Client: What is the target?

Consultant: An SCP domain-containing protein from Heteroscleromorpha sponges, possibly just one domain. The site spans strand, helix and loop residues.

Client: The target sequence is MGCCCCKGSNGPDEFSKDLLAAHNRYRRKHGSPPLKWSAEAAAKAQEWADHLASTGSLQHGNHDGMGQNLAYYSGGTLTASYTAEMWYNEIKDYSFDRPGFSSSTGHFTQLLWASSKEAGFGYTVRGQTTYVVANYLPAGNVQGRFEQNVKPAV

My starting antibody Fv is VH: QVQLVQSGAEVKKPGASVKVSCKASGYIFENYVISWVRQAPGQGIEWMGWILQKYGMFNYAQKVQGRVTMTTDRSTSTAYMDLRSLRSDDTAVYYCARGKITHSAGIAVRDGIDVWGQGTTVTVSS VL: DVVMTQSPLSLPVTLGQPASISCRSSQSLLDINGETLLNWFQQRPGQSPRRLIYKVSNRDSGVPDRFSGSGSGTDFTLKISRVEAEDVGFYYCMQNVRLPFTFGGGTKVEIK

The predicted pose of the binder on its target:
């Protein structure tokens, strides 16, 4: 059967359900409230994932002030569980004693960002390459706000 | 010491199946990819597929798609390759090999194959 | 599939002399990070392959410094600065930028 997921759906598909659940598992581990699904964030995330696949590059965009995490994998389809772990594992480079933004930890801090309430995801597989886009409302990684929004595991 | 120890040689008839095991030691098994490759007598090396079961990720080479199943057992640190509907041209030494997916800044890539098992000779003859 | 072509197929060398093995790919092996994913393996007689080089020029742990790799784009070279008796065997290049992973046909290094 062709693309059944092309029907207009306002709810998350299986990949997005799994990725949201993985986010919320990590967030609970760190005392952050769970994220809820946003169809608007997801629509823009999917548009951007399609764009990234068409250009073959990995750049932020089409987020209208939402926070954004990106993932890329050149070895086939990327699963939601691996995507979430890839972003979360930046924790190994993050210092809770010196909270702040770094390009090497920005995915982790946005994933956990306590004040972010909603998320939406898009992904595109082109050939053997997967692009994943996550948009977050409100945006995380706000300078000066890391200590309150990114806490150690409880 | 990273080590991959495979099951012993097998002699099979066409149409049968073979299941080769690959026991890993010396590293955190579930965090690495297990690839399977084969080498027919006097021939080059052919990649068959890979699995990273912890995350539900795998790919099979098109030539064996539909005939191969790759699995792992985390509790015994053992990978398995089950090849069905064997043909005489499946005669080869089969290797398991370790690899990984590395990632930085949201970009995941394969690092290839670093450590190989000792090989398992599978002979398919009528 | 990415075709990997090695030359020569057979390389007789004198002990202590240099050896050079060429590998050419049918397409670029560059990934999104700007890394070139080309590997070299050694298979001694009766043994399984052993990785020598990854990402064109990085020697694996325990690999003697007489082995070096170079190249870019689609053209790659493995060099042995001074061949030793233990270097006899087959050498394979492999790409891991696209599935299926593909290997060159091999180069047999032997002492003449």
């Amino acid at each position: 059967m062709g693309c059944c997921c092309c029907k207009g759906s306002n709810g998350p598909d299986e990949f997005s359900k799994d990725l949201l659940a993985a986010h919320n598992r990590y967030r609970r581990k760190h005392g952050s409230p769970p994220l809820k699904w946003s169809a608007e964030a997801a629509a823009k995330a999917q548009e951007w994932a399609d764009h990234l696949a068409s250009t073959g590059s990995l750049q932020h965009g089409n987020h209208d002030g939402m926070g954004q995490n990106l993932a890329y994998y050149s070895g086939g389809t990327l699963t939601a569980s691996y995507t979430a772990e890839m972003w979360y594992n930046e924790i190994k480079d993050y210092s809770f004693d010196r909270p702040g933004f770094s390009s090497s930890t920005g995915h982790f801090t946005q994933l956990l960002w306590a004040s972010s309430k909603e998320a939406g995801f898009g992904y595109t597989v082109r050939g053997q390459t997967t692009y994943v886009v996550a948009n977050y409302l409100p945006a995380g990684n706000v300078q000066g706000r890391f200590e309150q929004n990114v806490k150690p595991a409880v | 010491q990273v080590q991959l120890v495979q099951s012993g040689a097998e002699v099979k008839k066409p149409g049968a199946s073979v299941k080769v095991s690959c026991k890993a030691s010396g590293y955190i098994f579930e965090n690495y990819v297990i690839s399977w490759v084969r080498q027919a007598p006097g021939q080059g090396i052919e990649w068959m597929g890979w699995i990273l079961q912890k995350y539900g990720m795998f790919n099979y080479a098109q030539k064996v798609q539909g005939r191969v199943t790759m699995t792992t057992d985390r509790s015994t640190s053992t990978a398995y390759m089950d090849l069905r509907s064997l043909r005489s041209d499946d005669t080869a030494v089969y290797y398991c090999a370790r690899g990984k997916i590395t990632h930085s800044a949201g970009i995941a890539v394969r690092d290839g194959i670093d450590v190989w098992g000792q090989g398992t000779t599978v002979t398919v003859s009528s | 599939d990415v075709v990997m072509t090695q030359s020569p197929l057979s390389l007789p060398v004198t002990l202590g002399q240099p050896a050079s093995i060429s590998c050419r790919s049918s397409q670029s092996l560059l990934d999104i990070n700007g890394e070139t994913l080309l590997n070299w393996f050694q298979q001694r007689p009766g043994q399984s392959p052993r990785r020598l080089i990854y990402k064109v020029s990085n020697r694996d742990s325990g690999v003697p410094d007489r082995f070096s790799g170079s190249g870019s784009g689609t053209d790659f070279t493995l060099k042995i600065s001074r061949v030793e008796a233990e270097d006899v065997g087959f050498y394979y290049c492999m790409q891991n930028v696209r599935l299926p992973f593909t290997f060159g046909g091999g180069t047999k290094v032997e002492i003449k």

Consultant: Nothing here is measured; all structures and binding effects are computed. The site centres on target strand residues Tyr72 and Tyr73 and helix residue Tyr82. Numbering is sequential along each chain, and residues without a heavy-chain or light-chain label are the target's.

Client: Heavy-chain Lys54 grazes Glu85, heavy-chain Gly106 hydrogen-bonds backbone to backbone with Tyr72, and light-chain Ile32 rests against Tyr72. Is binding better after heavy-chain p.Lys54Arg and p.Gly106Val with light-chain p.Ile32Val?

Consultant: No, it's predicted to be far worse, with no reliable pose. Valine may crowd the backbone pairing.

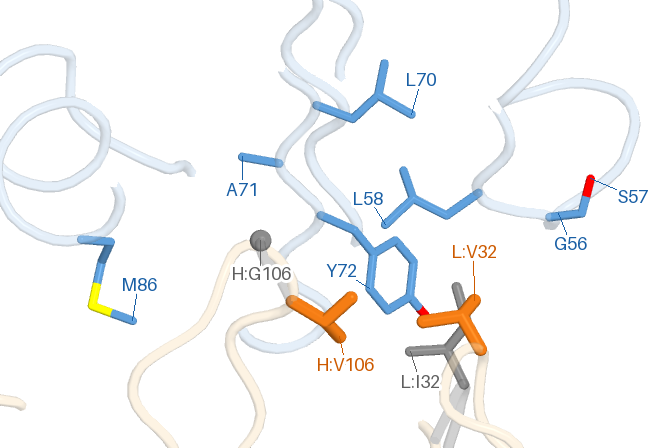
Heavy-chain p.Gly106Val and light-chain p.Ile32Val near Leu58 and Tyr72, with old side chains gray, new ones orange and target residues blue. Only one of the repeated predictions is pictured each time, with dashes for its possible hydrogen bonds; some don't hold up in repeat predictions, and the text doesn't count them.

Client: Would I regret ordering heavy-chain p.Gly106Ile and p.Ala108Phe with light-chain p.Pro100Tyr? Heavy-chain Ala108 also pairs with Tyr72's backbone and touches Tyr73 and Met86; the proline grazes Gln128.

Consultant: Probably; predicted binding falls sharply, and no convincing complex forms. Bulk may hold the CDR-H3 loop off the strand.

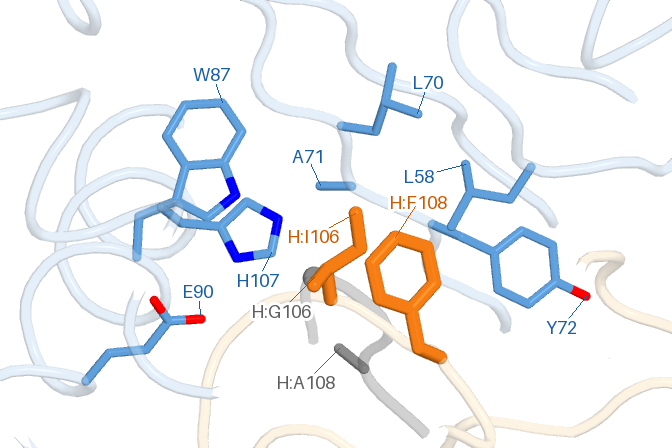
Heavy-chain p.Gly106Ile and p.Ala108Phe near Leu70, Ala71 and Tyr72.

Client: Suppose heavy-chain p.Tyr55Phe and light-chain p.Val97His and p.Leu99Met go in. The tyrosine contacts Ser81 and Tyr82 and hydrogen-bonds to Glu85 and, by its backbone, Thr79. The valine brushes Ser74; the leucine touches Gly75 and bonds to Gln128.

Consultant: Predicted binding improves greatly, making this mutant the running best. Phenylalanine loses the Glu85 bond but keeps the rest, light-chain contacts persist, and heavy-chain Ala108 gains a backbone bond with Ser74. Perhaps the hydroxyl costs more to strip of water than it repays, but no replacement earns sole credit.

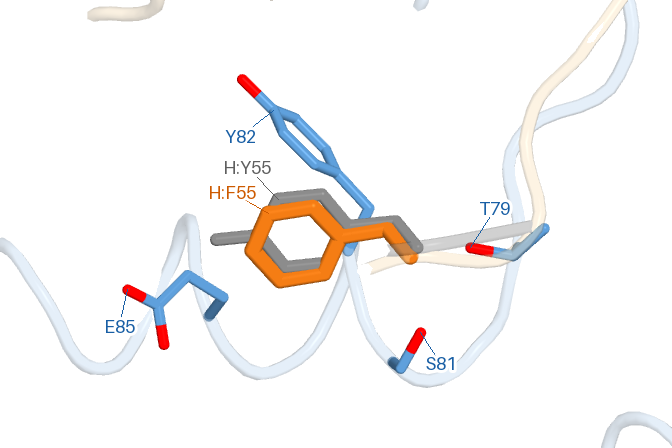
Heavy-chain p.Tyr55Phe beside Thr79, Ser81, Tyr82 and Glu85.

Client: From there, is binding better after heavy-chain p.Ile101Arg and p.Gly106Ala? The isoleucine lies against Tyr73 and Tyr82, with a backbone bond to Tyr82.

Consultant: No, the prediction is far worse, without a dependable pose. Burying a charge could be costly, or even a methyl may crowd the glycine's place.

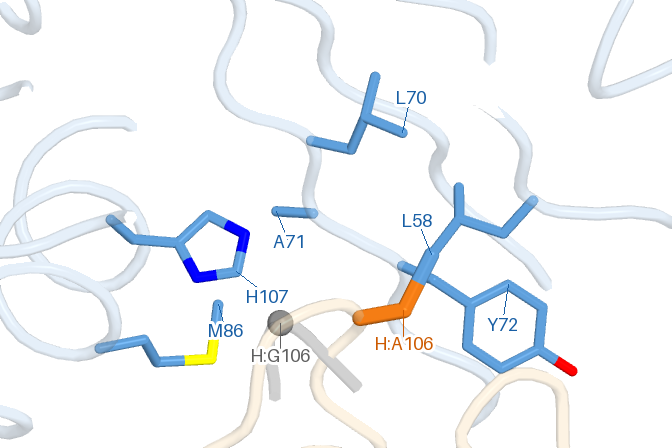
Heavy-chain p.Gly106Ala near Leu70, Ala71 and Tyr72.

Client: Would I regret heavy-chain p.Ile107Pro with light-chain p.Arg98Lys? The isoleucine contacts Leu58 and Tyr72, the arginine Gln128.

Consultant: Probably; modelled binding is much weaker and the pose uncertain. Proline may distort the stretch that pairs with Tyr72.

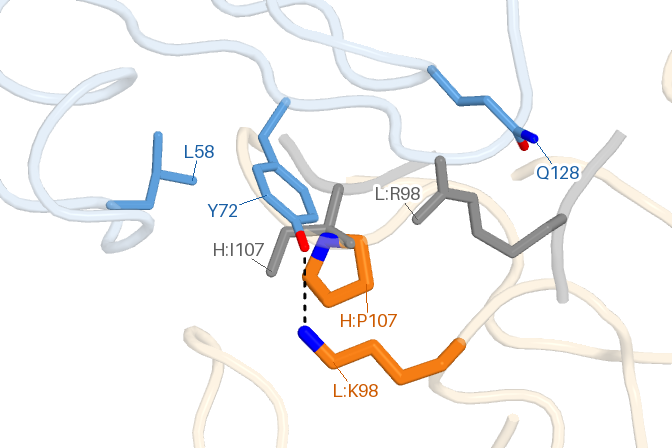
Heavy-chain p.Ile107Pro and light-chain p.Arg98Lys with Leu58, Tyr72 and Gln128.

Client: Suppose heavy-chain p.Ile101Leu and light-chain p.Ile32Met replace those isoleucines touching the target's tyrosines?

Consultant: Binding is expected to weaken. Leucine keeps the contacts and methionine adds Leu58, but heavy-chain Leu52 loses Tyr82, and heavy-chain Ala108 loses Ser74 and Met86. The altered shapes may unseat their neighbours.

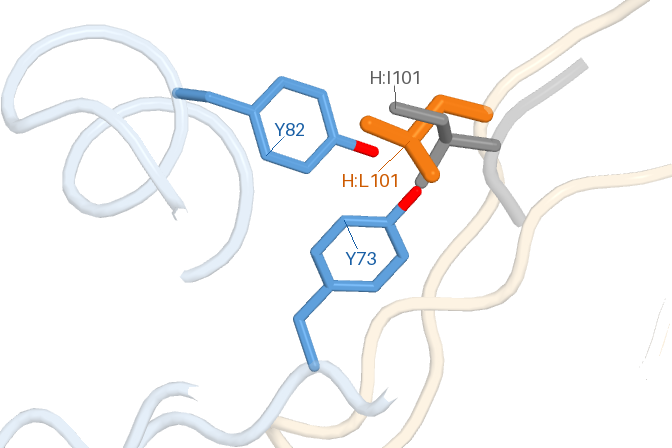
Heavy-chain p.Ile101Leu between Tyr73 and Tyr82.

Client: Is binding better after heavy-chain p.Gly106Gln with light-chain p.Arg98Gly and p.Met99Ser? The glycine pairs with Tyr72; the other two contact Gln128.

Consultant: No, it's computed to be far worse, with no settled pose. Every mutant replacing that glycine fares similarly, suggesting tight space, though other changes always accompany it.

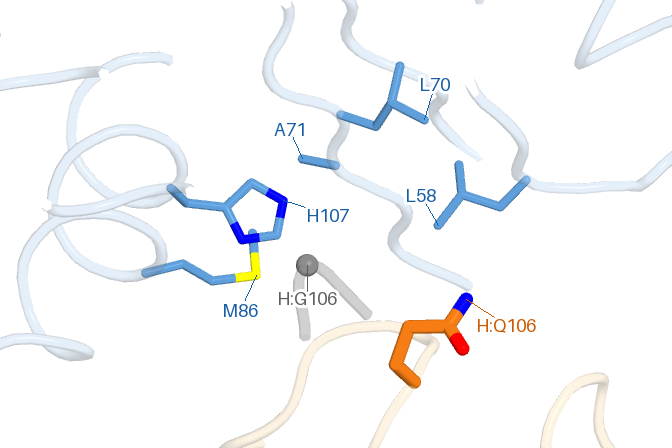
Heavy-chain p.Gly106Gln, laid onto the running best's pose, near Leu58, Leu70 and Ala71.

Client: Would I regret heavy-chain p.Trp50Phe, p.Phe55Tyr and p.Ile101Glu? The tryptophan now skims Tyr73 and Gly75, the phenylalanine lies along the helix, and the isoleucine contacts Tyr73 and Tyr82.

Consultant: Probably; predicted binding worsens. The new tyrosine restores the Glu85 bond, while glutamate bonds to Tyr73 but loses the backbone bond to Tyr82. These polar contacts may not repay putting a charge between rings.

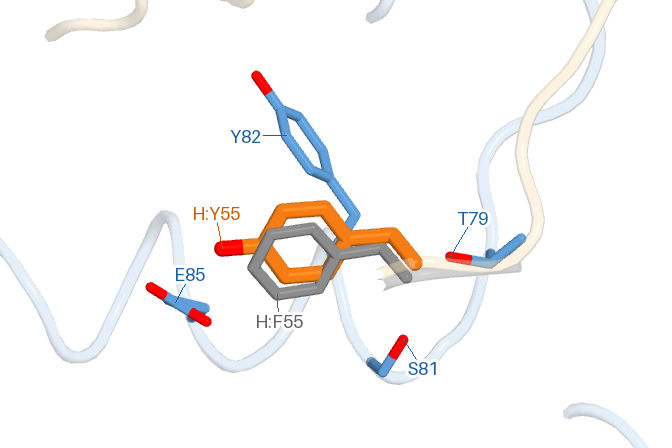
Heavy-chain p.Phe55Tyr beside Ser81, Tyr82 and Glu85.

Client: Suppose I introduce heavy-chain p.Met57Leu and p.Ile101Thr with light-chain p.Arg98Pro? The methionine spans Tyr73, Leu78, Thr79 and Tyr82; the isoleucine shares those tyrosines, and the arginine meets Gln128.

Consultant: Binding would likely weaken greatly, and the model finds no clear pose. Shorter, branched side chains may underfill that patch.

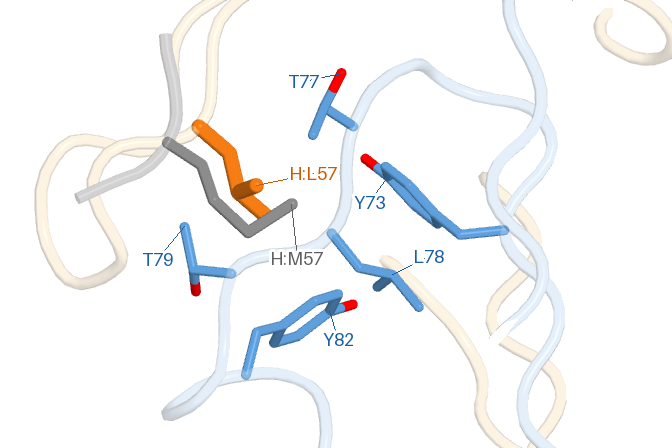
Heavy-chain p.Met57Leu among Tyr73, Leu78, Thr79 and Tyr82.

Client: Is binding better after heavy-chain p.Phe55Tyr, p.Gly56Leu and p.Ala108Gln? The phenylalanine meets the helix, the glycine grazes Thr79, and the alanine bonds to Tyr72 and Ser74.

Consultant: No, it's predicted to be far worse, with no trustworthy pose. The starting design accommodates that tyrosine, so I suspect the two enlargements.

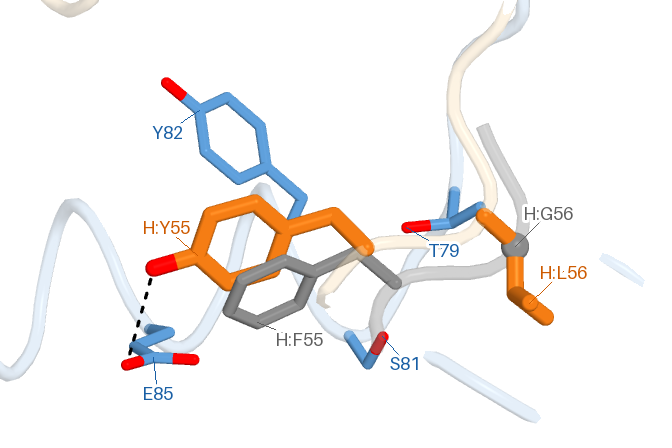
Heavy-chain p.Phe55Tyr and p.Gly56Leu near Thr79, Tyr82 and Glu85.

Client: Would I regret heavy-chain p.Ile101Met and p.Arg110His? Both old residues rest on Tyr73, the isoleucine also on Tyr82.

Consultant: No, predicted binding improves, and this becomes the running best. Methionine touches both rings without the backbone bond, histidine only brushes Tyr73, and heavy-chain Ala108 loses its Ser74 bond. Those losses don't explain the gain; a flexible, unbranched side chain may simply fit better.

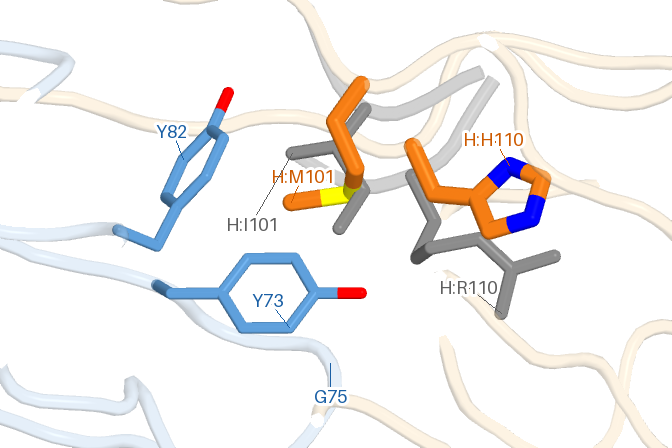
Heavy-chain p.Ile101Met and p.Arg110His near Tyr73, Gly75 and Tyr82.

Client: Suppose that design takes heavy-chain p.Phe55Met, p.Phe58Val and p.Ala108Tyr? The first covers the helix, the second has no lasting contact, and the alanine sits against Tyr73 and Met86.

Consultant: Expected binding drops steeply, leaving no credible pose. Tyrosine may overfill the alanine's space, and losing the ring on the helix could contribute.

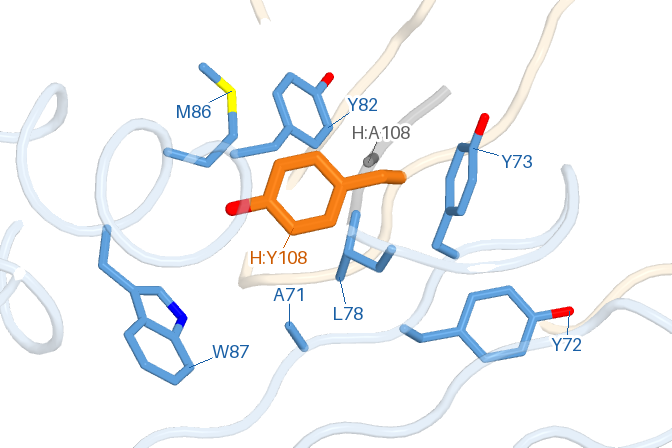
Heavy-chain p.Ala108Tyr among Tyr73, Tyr82 and Met86.

Client: Is binding better after heavy-chain p.Thr102Ser and p.Ile107Val? The threonine skims Tyr82; the isoleucine contacts Leu58 and Tyr72.

Consultant: Not better; it's predicted to be about unchanged, so the running best stays. Serine still skims Tyr82, and valine keeps Tyr72 but loses Leu58, suggesting that contact matters little.

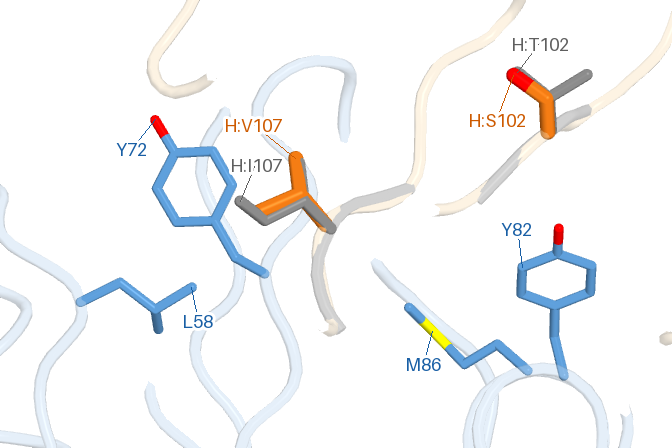
Heavy-chain p.Ile107Val and p.Thr102Ser with Leu58, Tyr72 and Tyr82.

Client: Would I regret heavy-chain p.Trp50Tyr, p.Met57Thr and p.Val109Trp? The tryptophan and valine graze Tyr73, while the methionine reaches across Tyr73, Leu78, Thr79 and Tyr82.

Consultant: Probably; computed binding is far worse and the pose unresolved. Threonine may leave a cavity, or the new tryptophan may clash.

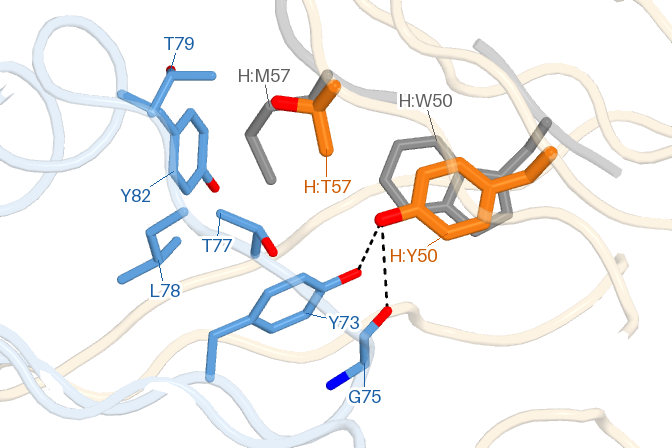
Heavy-chain p.Met57Thr and p.Trp50Tyr near Tyr73, Leu78 and Tyr82.

Client: Suppose I try heavy-chain p.Phe55Tyr and p.Ala108Pro with light-chain p.Met99Val? The phenylalanine's backbone bonds to Thr79 and Ser81, the alanine's to Tyr72, and the methionine's to Gln128.

Consultant: Predicted binding would weaken greatly. Proline adds packing against Leu78 and Tyr82, and the Glu85 bond returns, but the Ser81, Tyr72 and Gln128 bonds from these positions vanish. Proline has no amide hydrogen to donate, which plausibly breaks the strand pairing.

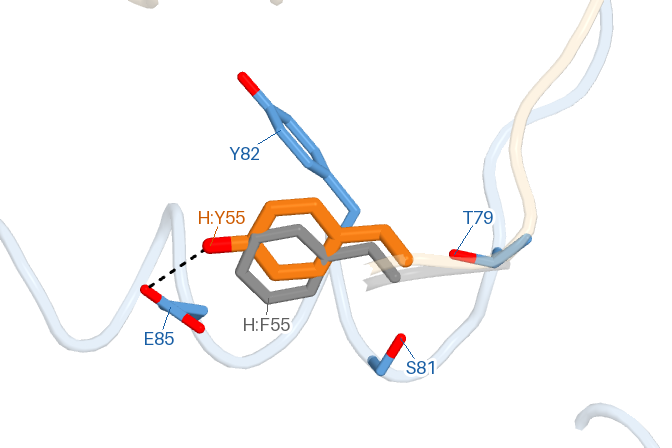
Heavy-chain p.Phe55Tyr beside Thr79, Ser81 and Glu85.

Client: Which design is best overall?

Consultant: The one carrying heavy-chain p.Tyr55Phe, p.Ile101Met and p.Arg110His with light-chain p.Val97His and p.Leu99Met. Its predicted binding far exceeds the start's, with a confidently modelled interface.

Its sequence is VH: QVQLVQSGAEVKKPGASVKVSCKASGYIFENYVISWVRQAPGQGIEWMGWILQKFGMFNYAQKVQGRVTMTTDRSTSTAYMDLRSLRSDDTAVYYCARGKMTHSAGIAVHDGIDVWGQGTTVTVSS VL: DVVMTQSPLSLPVTLGQPASISCRSSQSLLDINGETLLNWFQQRPGQSPRRLIYKVSNRDSGVPDRFSGSGSGTDFTLKISRVEAEDVGFYYCMQNHRMPFTFGGGTKVEIK

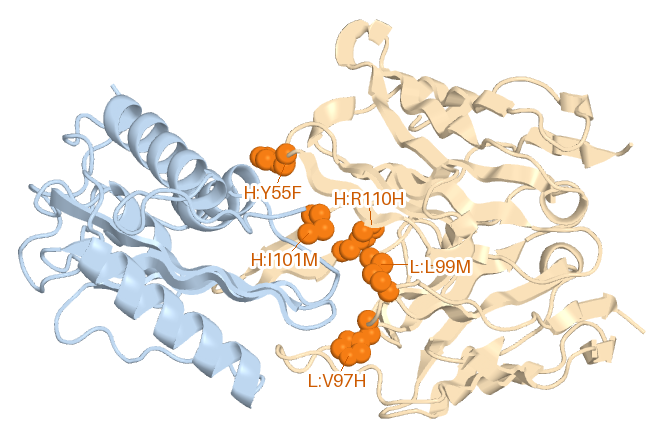
The final complex, target pale blue and binder pale orange, with changed side chains as orange spheres.

Client: So what does this target want?

Consultant: The predictions favor backbone pairing with Tyr72 through heavy-chain Gly106 and a small heavy-chain Ala108, with isoleucine or valine between them. They favor flexible hydrophobics, heavy-chain Met57 and Met101, against Tyr73 and Tyr82, heavy-chain Phe55 on the helix, and light-chain Met99 by Gly75 and Gln128. They disfavor bulk at heavy-chain 106 and 108, proline in that stretch, and charge at heavy-chain 101. Since replacements always come in groups, each preference remains an inference.